The target is ATP phosphoribosyltransferase from Serpula lacrymans var. lacrymans.

Target sequence (residues cited without a prefix): MAEDNCSLASDPESRFKLIFLTPKSSTQDILQYLLKKFPRELGSISPQKHSAFITSGMDQYTPGPEANPTIGAPGVEERVDENKVEMVVNGGVEVLRRAVNELKLVHPYEEVGYEVYRLECTS

Starting antibody Fv (heavy chain H: and light chain L:, each numbered sequentially): VH: QVQLQESGPGLVKPSETLSLTCTVSGGSISNEDWSWVRQPPGKGLEWIGYIKYSGKAYYNPSLKSRLTISVDMSKSQFSLTLSSATAADTAVYYCARNKGLKYFGSLEYWGQGTLVTVSS VL: DIVMTQSPLSLPVTPGEPASISCRSSQSLLNEYGLLLLAWYLQKPGQSPQLLIYLNELNHSGVPDRFSGSGSGTDFTLKISRVEAEDVGVYYCMQTLQKPPTFGQGTRLEIK

The two are predicted to dock like this:
Amino acid sequence: MAEDNCSLASDPESRFKLIFLTPKSSTQDILQYLLKKFPRELGSISPQKHSAFITSGMDQYTPGPEANPTIGAPGVEERVDENKVEMVVNGGVEVLRRAVNELKLVHPYEEVGYEVYRLECTS
Amino acid sequence: QVQLQESGPGLVKPSETLSLTCTVSGGSISNEDWSWVRQPPGKGLEWIGYIKYSGKAYYNPSLKSRLTISVDMSKSQFSLTLSSATAADTAVYYCARNKGLKYFGSLEYWGQGTLVTVSS
Amino acid sequence: DIVMTQSPLSLPVTPGEPASISCRSSQSLLNEYGLLLLAWYLQKPGQSPQLLIYLNELNHSGVPDRFSGSGSGTDFTLKISRVEAEDVGVYYCMQTLQKPPTFGQGTRLEIK
């Protein structure tokens, strides 16, 4: 069956970009875990499999007064070196929800920094 | 690549304090958890404890009353002291880095180990 | 403490043939989220232990695919599909579900 990357977002064939932040030391373990759980759905960009784009960067933020931060203290600006990981998620919104849940499960932080974008068809 | 090296006296007299330091190079000590494990000669492995980068330590209950683990971020070192040493504390001592997953993780990088003998 | 029991304690093998090492825990290593918190280590003669498998089934970086972990509940297996000479040493399982983490007593793998 031909790949149908141009489906509407509500279809089980919808594609998304999952973007998340992680400590550098955790990056490959999180990737290996996610790819084991979703070997066909994550990182599949034909003809490539298990693709991820990884960028080293700095996360800047100030924890709120009610926060219980892993790093720093409430009200104090923090700058933390991390990796940003970008992966395509195939298989629609239900696969995406399961993938985000698994990410939160193994990620070292209680509050995981992530974003999701729906991919549009351009062909 | 992260490298760990244990250092300290190889001989400790009974009732004195066993002290070891692990020096971390090739990587940051920040935002990581660090463990100590020991192995009596010819025997198996025993987990001693670990310290989170925050300074909070967790100890094996069998050693807790005599054990202190600490971290010095400025020197990229973490340390072990075990008071009131006895012959049963004779072992090769290893330092190691925990994997950075949410749950208590396995030990991914190990030092070469250092033998500490407790003897008169 | 969770007791980890390995068998066999000694395992002579012929190079090129498969090997299998068992590890049994005194209670389930499954956490509330469905993760099996078991690791495998190899200690080669005269060396520090090295991590082989974590989370029961994931190979640590650089560990060849001929090593695999499996199991459920209280029964776990490390398999080596084709034993090589450099695989000799003592294999340890370790549970990481509860503090203190505990190791099995070891399985010595030897070449016949």

All structures and binding changes here are computed predictions, not measurements.

The first candidate carries L:L58V in CDR-L2 and is predicted to bind more weakly than the starting design. Leucine lies against Q32, Y33 and K36 on a target helix, whereas the shorter valine keeps no steady contact. Neighbouring L:Y54 and L:N59 also lose their hydrogen bonds to Q32. The heavy chain gains contacts, but apparently too little to compensate, and the start remains the working design.

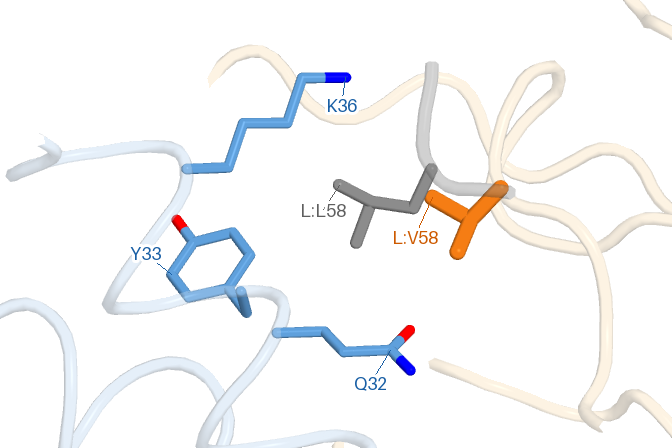
L:L58V beside Q32, Y33 and K36, with the old side chain gray, the new one orange and target residues blue. Only one of the repeated predictions is pictured each time, with dashes for its possible hydrogen bonds; a bond that most other predictions lack is treated as absent in the text.

With H:K99I in CDR-H3, predicted binding is essentially unchanged. Isoleucine still rests against D29 but cannot form lysine's salt bridge, while H:L101 picks up contact with I30. That contact may offset the loss, or the charge pair may be worth little. The lysine stays.

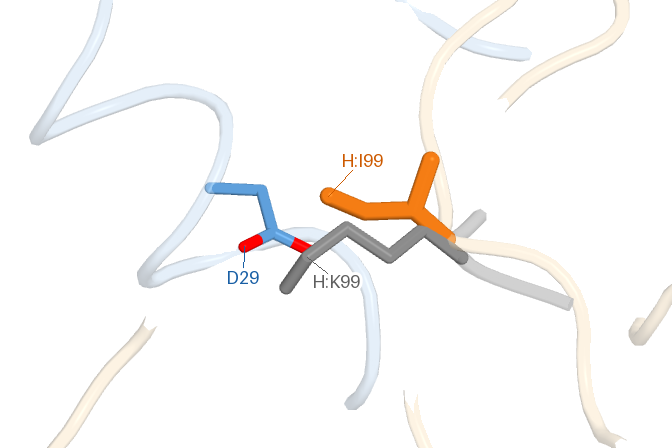
H:K99I next to the target's D29.

L:L35R in CDR-L1 and L:L55T in CDR-L2 come together, and the predicted effect is strongly negative. L:L35 originally touches Y33 and L105, and L:L55 grazes Y33. After the edits, the antibody cannot be placed reliably on the target. Bringing charged and polar groups to this hydrophobic patch is a plausible cause, though the two edits cannot be separated.

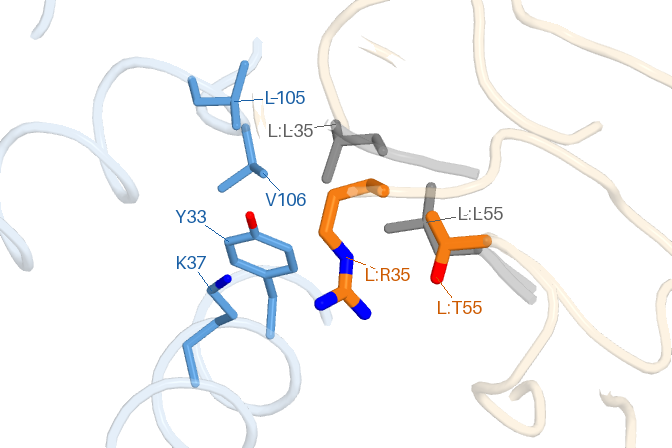
L:L35R and L:L55T with Y33, K37, L105 and V106 of the target.

Pairing H:E32Y in CDR-H1 with H:Y103F in CDR-H3 has a neutral predicted effect. Tyrosine takes over glutamate's hydrogen bond to S25, and phenylalanine meets L105 as the original ring does. Both interactions survive, which suggests that neither the charge at H:32 nor the hydroxyl at H:103 is essential. Neither edit is adopted.

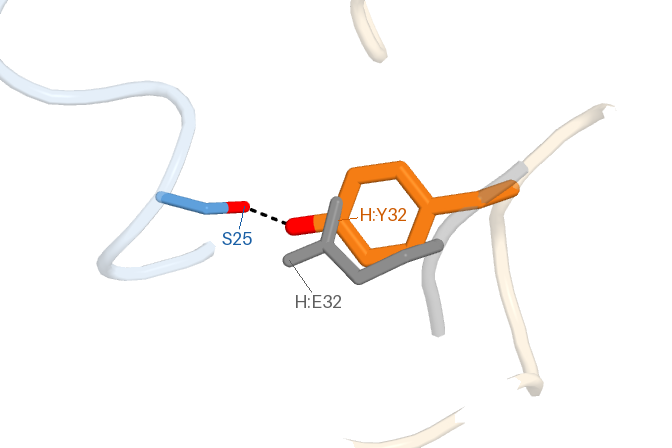
H:E32Y alongside the target's S25.

The H:Y103Q candidate is predicted to bind more weakly. Glutamine fails to hold the ring's contact with L105, and L:L35 loses that residue too, although H:K102 now reaches P108. Given the tolerance for phenylalanine, L105 seems to suit an aromatic surface here better than a flexible amide. Tyrosine is retained.

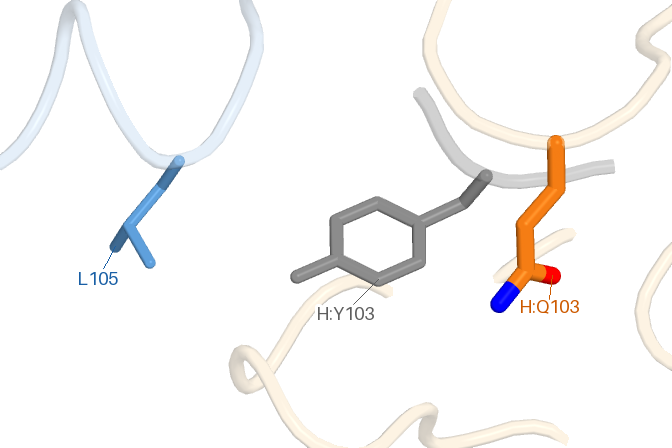
H:Y103Q near the target's L105.

For H:K102P in CDR-H3 with L:Y33M in CDR-L1, the predicted effect is sharply negative. In the working design, H:K102 hydrogen-bonds to the K104 backbone, pairs its own backbone with that of V106, and lies along V106 and H107, while L:Y33 touches L105. The candidate has no trustworthy binding arrangement. Proline lacks a backbone NH and restricts loop shape, so it could disrupt the pairing, but methionine may contribute too.

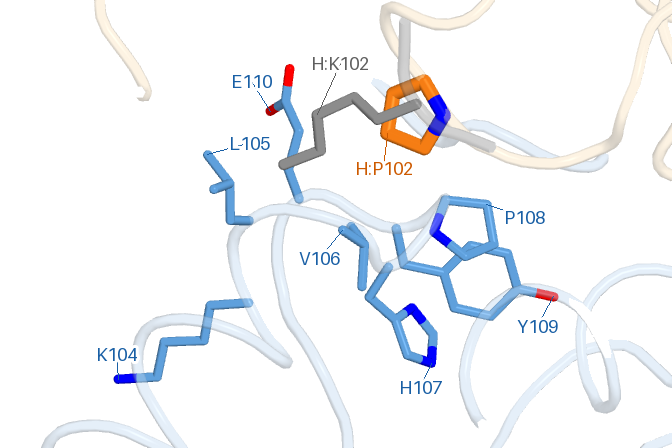
H:K102P with the target stretch from K104 to E110.

Combining H:L101Y and H:E108T, both in CDR-H3, gives a candidate predicted to bind much more weakly. Beforehand, H:L101 sits against D29, and H:E108 holds a like charge near that aspartate. Removing the charge might be expected to help, yet no dependable complex emerges. Tyrosine may be too bulky, or the glutamate may support the loop.

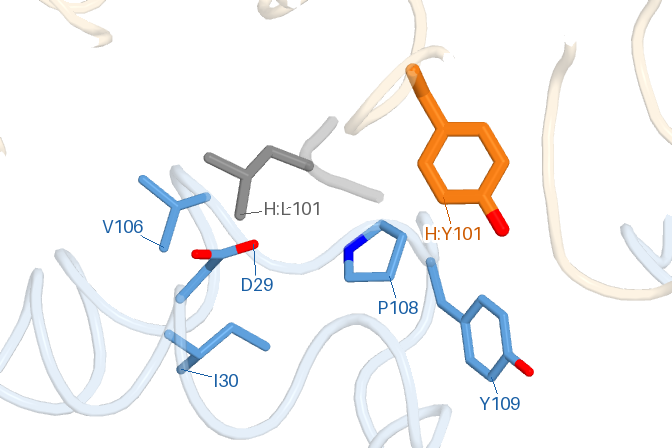
H:L101Y, laid onto the earlier design's pose, among D29, I30, V106, P108 and Y109.

Next come L:Y33N in CDR-L1 and L:E57D in CDR-L2, and the predicted effect is positive. Asparagine keeps tyrosine's contact with L105, while aspartate only brushes K36, which the longer glutamate lies against. Both side chains shrink, and a negative charge remains near the lysine, but the contacts do not explain the gain or assign it to either edit. Both enter the working design.

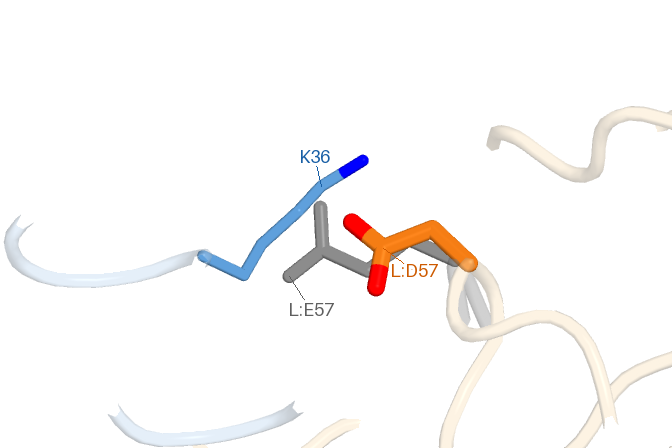
L:E57D beside the target's K36.

A candidate with H:Y103G and L:L55V is predicted to bind far more weakly than this new working design. The original residues make only light contact, H:Y103 with L105 and L:L55 with Y33, yet the edited antibody finds no convincing position. They may help shape their loops, and glycine in particular could make CDR-H3 too flexible. Each edit's share is unknown.

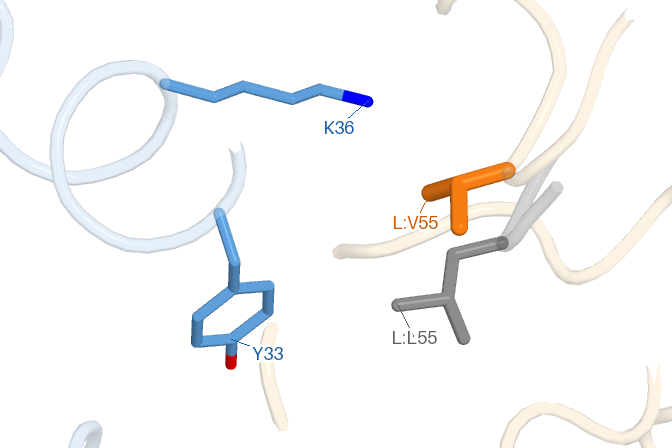
L:L55V with Y33 and K36 of the target.

L:L58V is now tried on the updated working design, where its predicted effect is strongly negative. Leucine again spans Q32, Y33 and K36, and with valine the docking becomes uncertain altogether. In this setting, leucine's extra reach appears to help seat the light chain on the helix, so it stays.

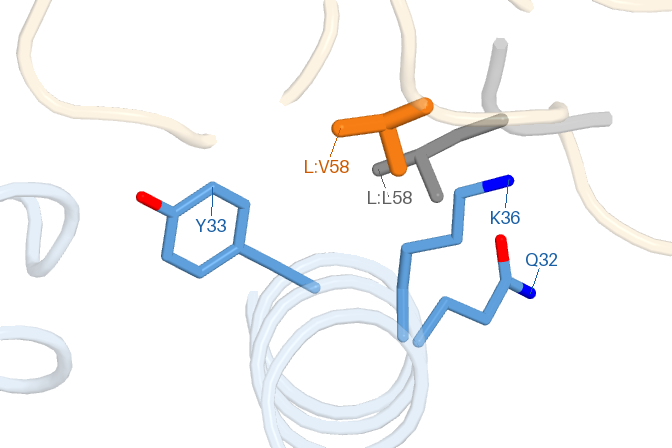
L:L58V facing Q32, Y33 and K36 of the target.

With H:L101A alone, the antibody is predicted to bind more tightly. Leucine presses against D29 and V106, whereas alanine only skims S26, I30, V106 and P108. Meanwhile H:F104 comes into contact with D29, Y33 and V106, suggesting that the smaller residue lets CDR-H3 settle differently. This seems to outweigh the loss of hydrogen bonds from H:G100 to S26 and from H:K102 to K104, and of H:Y53's contact with T70. Alanine is carried forward.

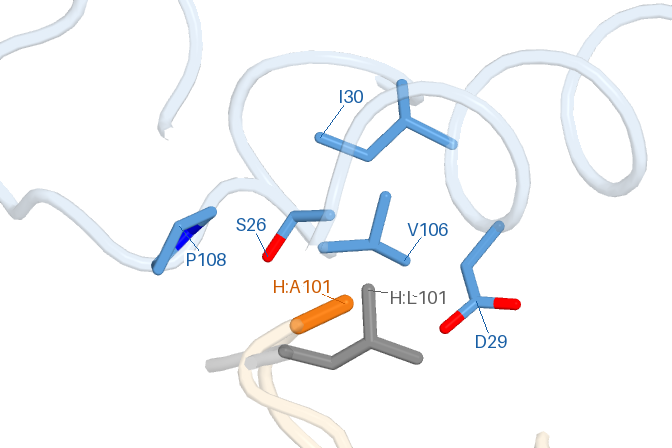
H:L101A surrounded by S26, D29, I30, V106 and P108.

The predicted effect of H:S54H in CDR-H2 plus H:E108Q is negative, and both are set aside. Histidine just reaches T70, where serine has no stable contact. Glutamine removes the like charge near D29 but forms no lasting interaction, and L:L58 slips off Q32. That loss may matter, though it cannot be traced to either edit. Again, a pair that neutralizes H:E108 brings no benefit.

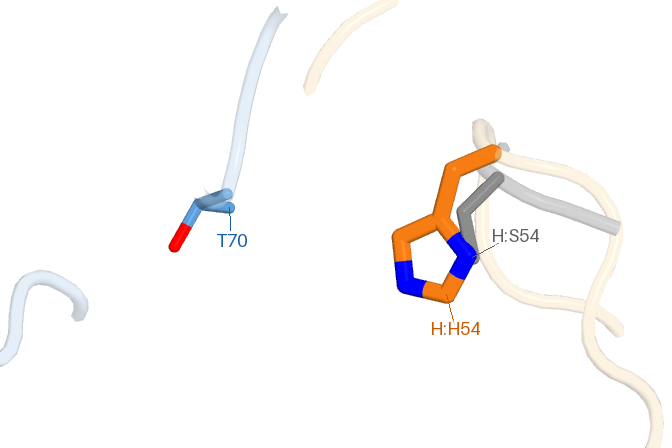
H:S54H near the target's T70.

Given L:L58Q, the antibody is predicted to bind much more weakly. Leucine's contacts with Q32, Y33 and K36 give way to a complex that cannot be modelled with confidence. Glutamine has enough length but a polar tip, so this site probably needs hydrophobic surface as well as reach. The working design is unchanged.

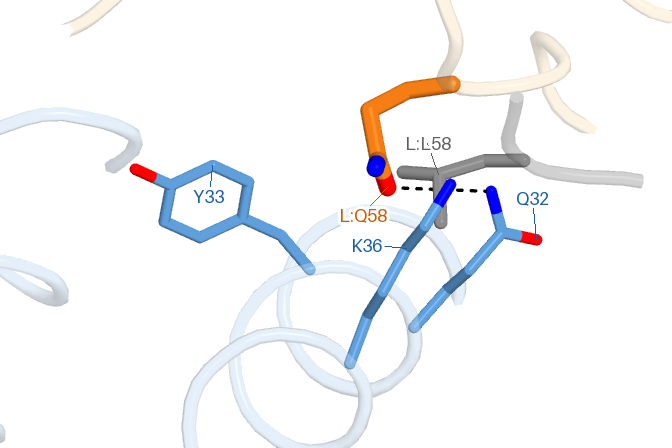
L:L58Q with the target's Q32, Y33 and K36.

Two CDR-H3 edits, H:R97L and H:G100L, together have a strongly negative predicted effect. H:R97 only grazes S25, as H:G100 does S26 and P108, and the candidate has no reliable placement. Such faint contacts explain little. Arginine at the loop's base may support its shape, or leucine may crowd this version of the loop.

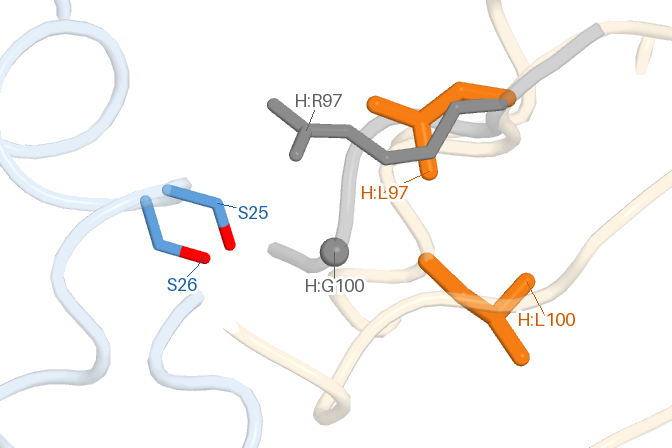
H:G100L and H:R97L, laid onto the earlier design's pose, with S25 and S26.

H:Y53R in CDR-H2 arrives with the reversal H:A101L, and the candidate is predicted to bind more tightly. Arginine lies against T70, where tyrosine favors I71. Leucine trades alanine's glancing contacts for firmer ones with D29 and V106, and H:F104 withdraws. H:N31 gains a hydrogen bond to Y109, H:G100 recovers its bond to S26, and H:K102 meets L105. Both edits are kept. Since this candidate differs from the working design before H:L101A only by H:Y53R, arginine appears helpful when H:101 is leucine.

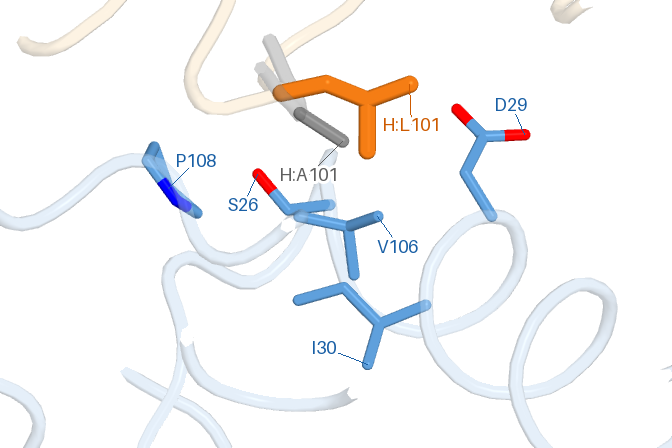
H:A101L among S26, D29, I30, V106 and P108.

H:G100L combined with L:L58V leaves predicted binding about the same. The new leucine keeps the backbone hydrogen bond to S26 and adds contact with P23 and P108, and this time valine holds Q32, Y33 and K36. L:L55 and L:D57 close in on Y33 and K36, while H:N31 loses I71 and Y109. Gains and losses may cancel, and neither edit is kept. Both appear in earlier candidates with negative predicted effects, so their cost seems to depend on the surrounding residues.

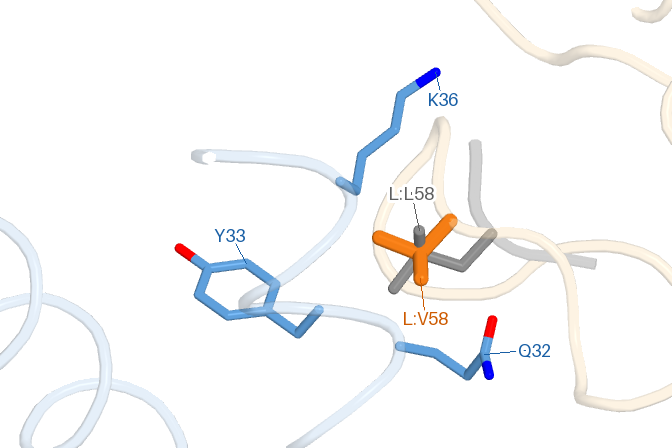
L:L58V against Q32, Y33 and K36 of the target.

The best design overall carries H:Y53R, L:Y33N and L:E57D. It is predicted to bind much more tightly than the start, with moderate confidence in the modelled interface.

Final sequence: VH: QVQLQESGPGLVKPSETLSLTCTVSGGSISNEDWSWVRQPPGKGLEWIGYIKRSGKAYYNPSLKSRLTISVDMSKSQFSLTLSSATAADTAVYYCARNKGLKYFGSLEYWGQGTLVTVSS VL: DIVMTQSPLSLPVTPGEPASISCRSSQSLLNENGLLLLAWYLQKPGQSPQLLIYLNDLNHSGVPDRFSGSGSGTDFTLKISRVEAEDVGVYYCMQTLQKPPTFGQGTRLEIK

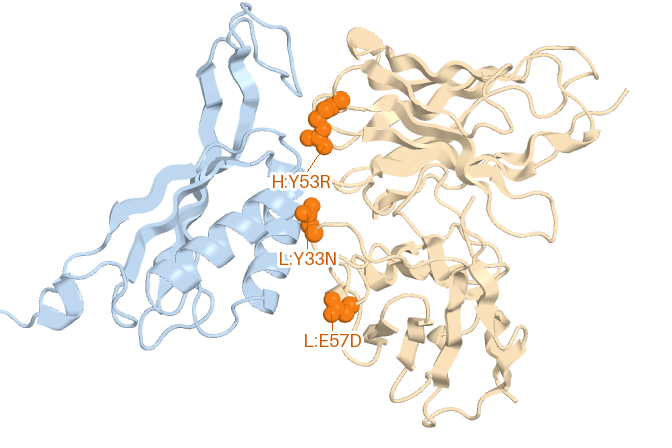
The whole final complex, with the target pale blue, the binder pale orange and side chains that differ from the start as orange spheres.

The predictions favor a binder that covers both the helical surface from S25 to K36 and the stretch from L105 to Y109. Against Q32, Y33 and K36, they favor a hydrophobic side chain at L:58, most dependably leucine. Around it, L:Y54 hydrogen-bonds to D29 and Q32, the L:N59 backbone bonds to Q32, and L:D57 forms a salt bridge with K36 in the final model. L:L35 supplies further nonpolar surface for Y33.

In CDR-H3, the favored design keeps backbone hydrogen bonds from H:100 to S26 and from H:K102 to V106. H:101 suits alanine or leucine, depending on its surroundings, and H:103 suits an aromatic ring, while the small L:N33 suffices beside L105. Arginine is favored at H:53 near T70, with H:N31 bonding to Y109. The charges on H:E32 and H:K99 appear replaceable.

The predictions argue against glutamine at L:58 or H:103, and against valine at L:58 as a lone edit. Proline at H:102, glycine at H:103, tyrosine at H:101, arginine at L:35 and replacements for H:R97, H:E108 or L:L55 also call for caution, although each is seen only alongside another edit.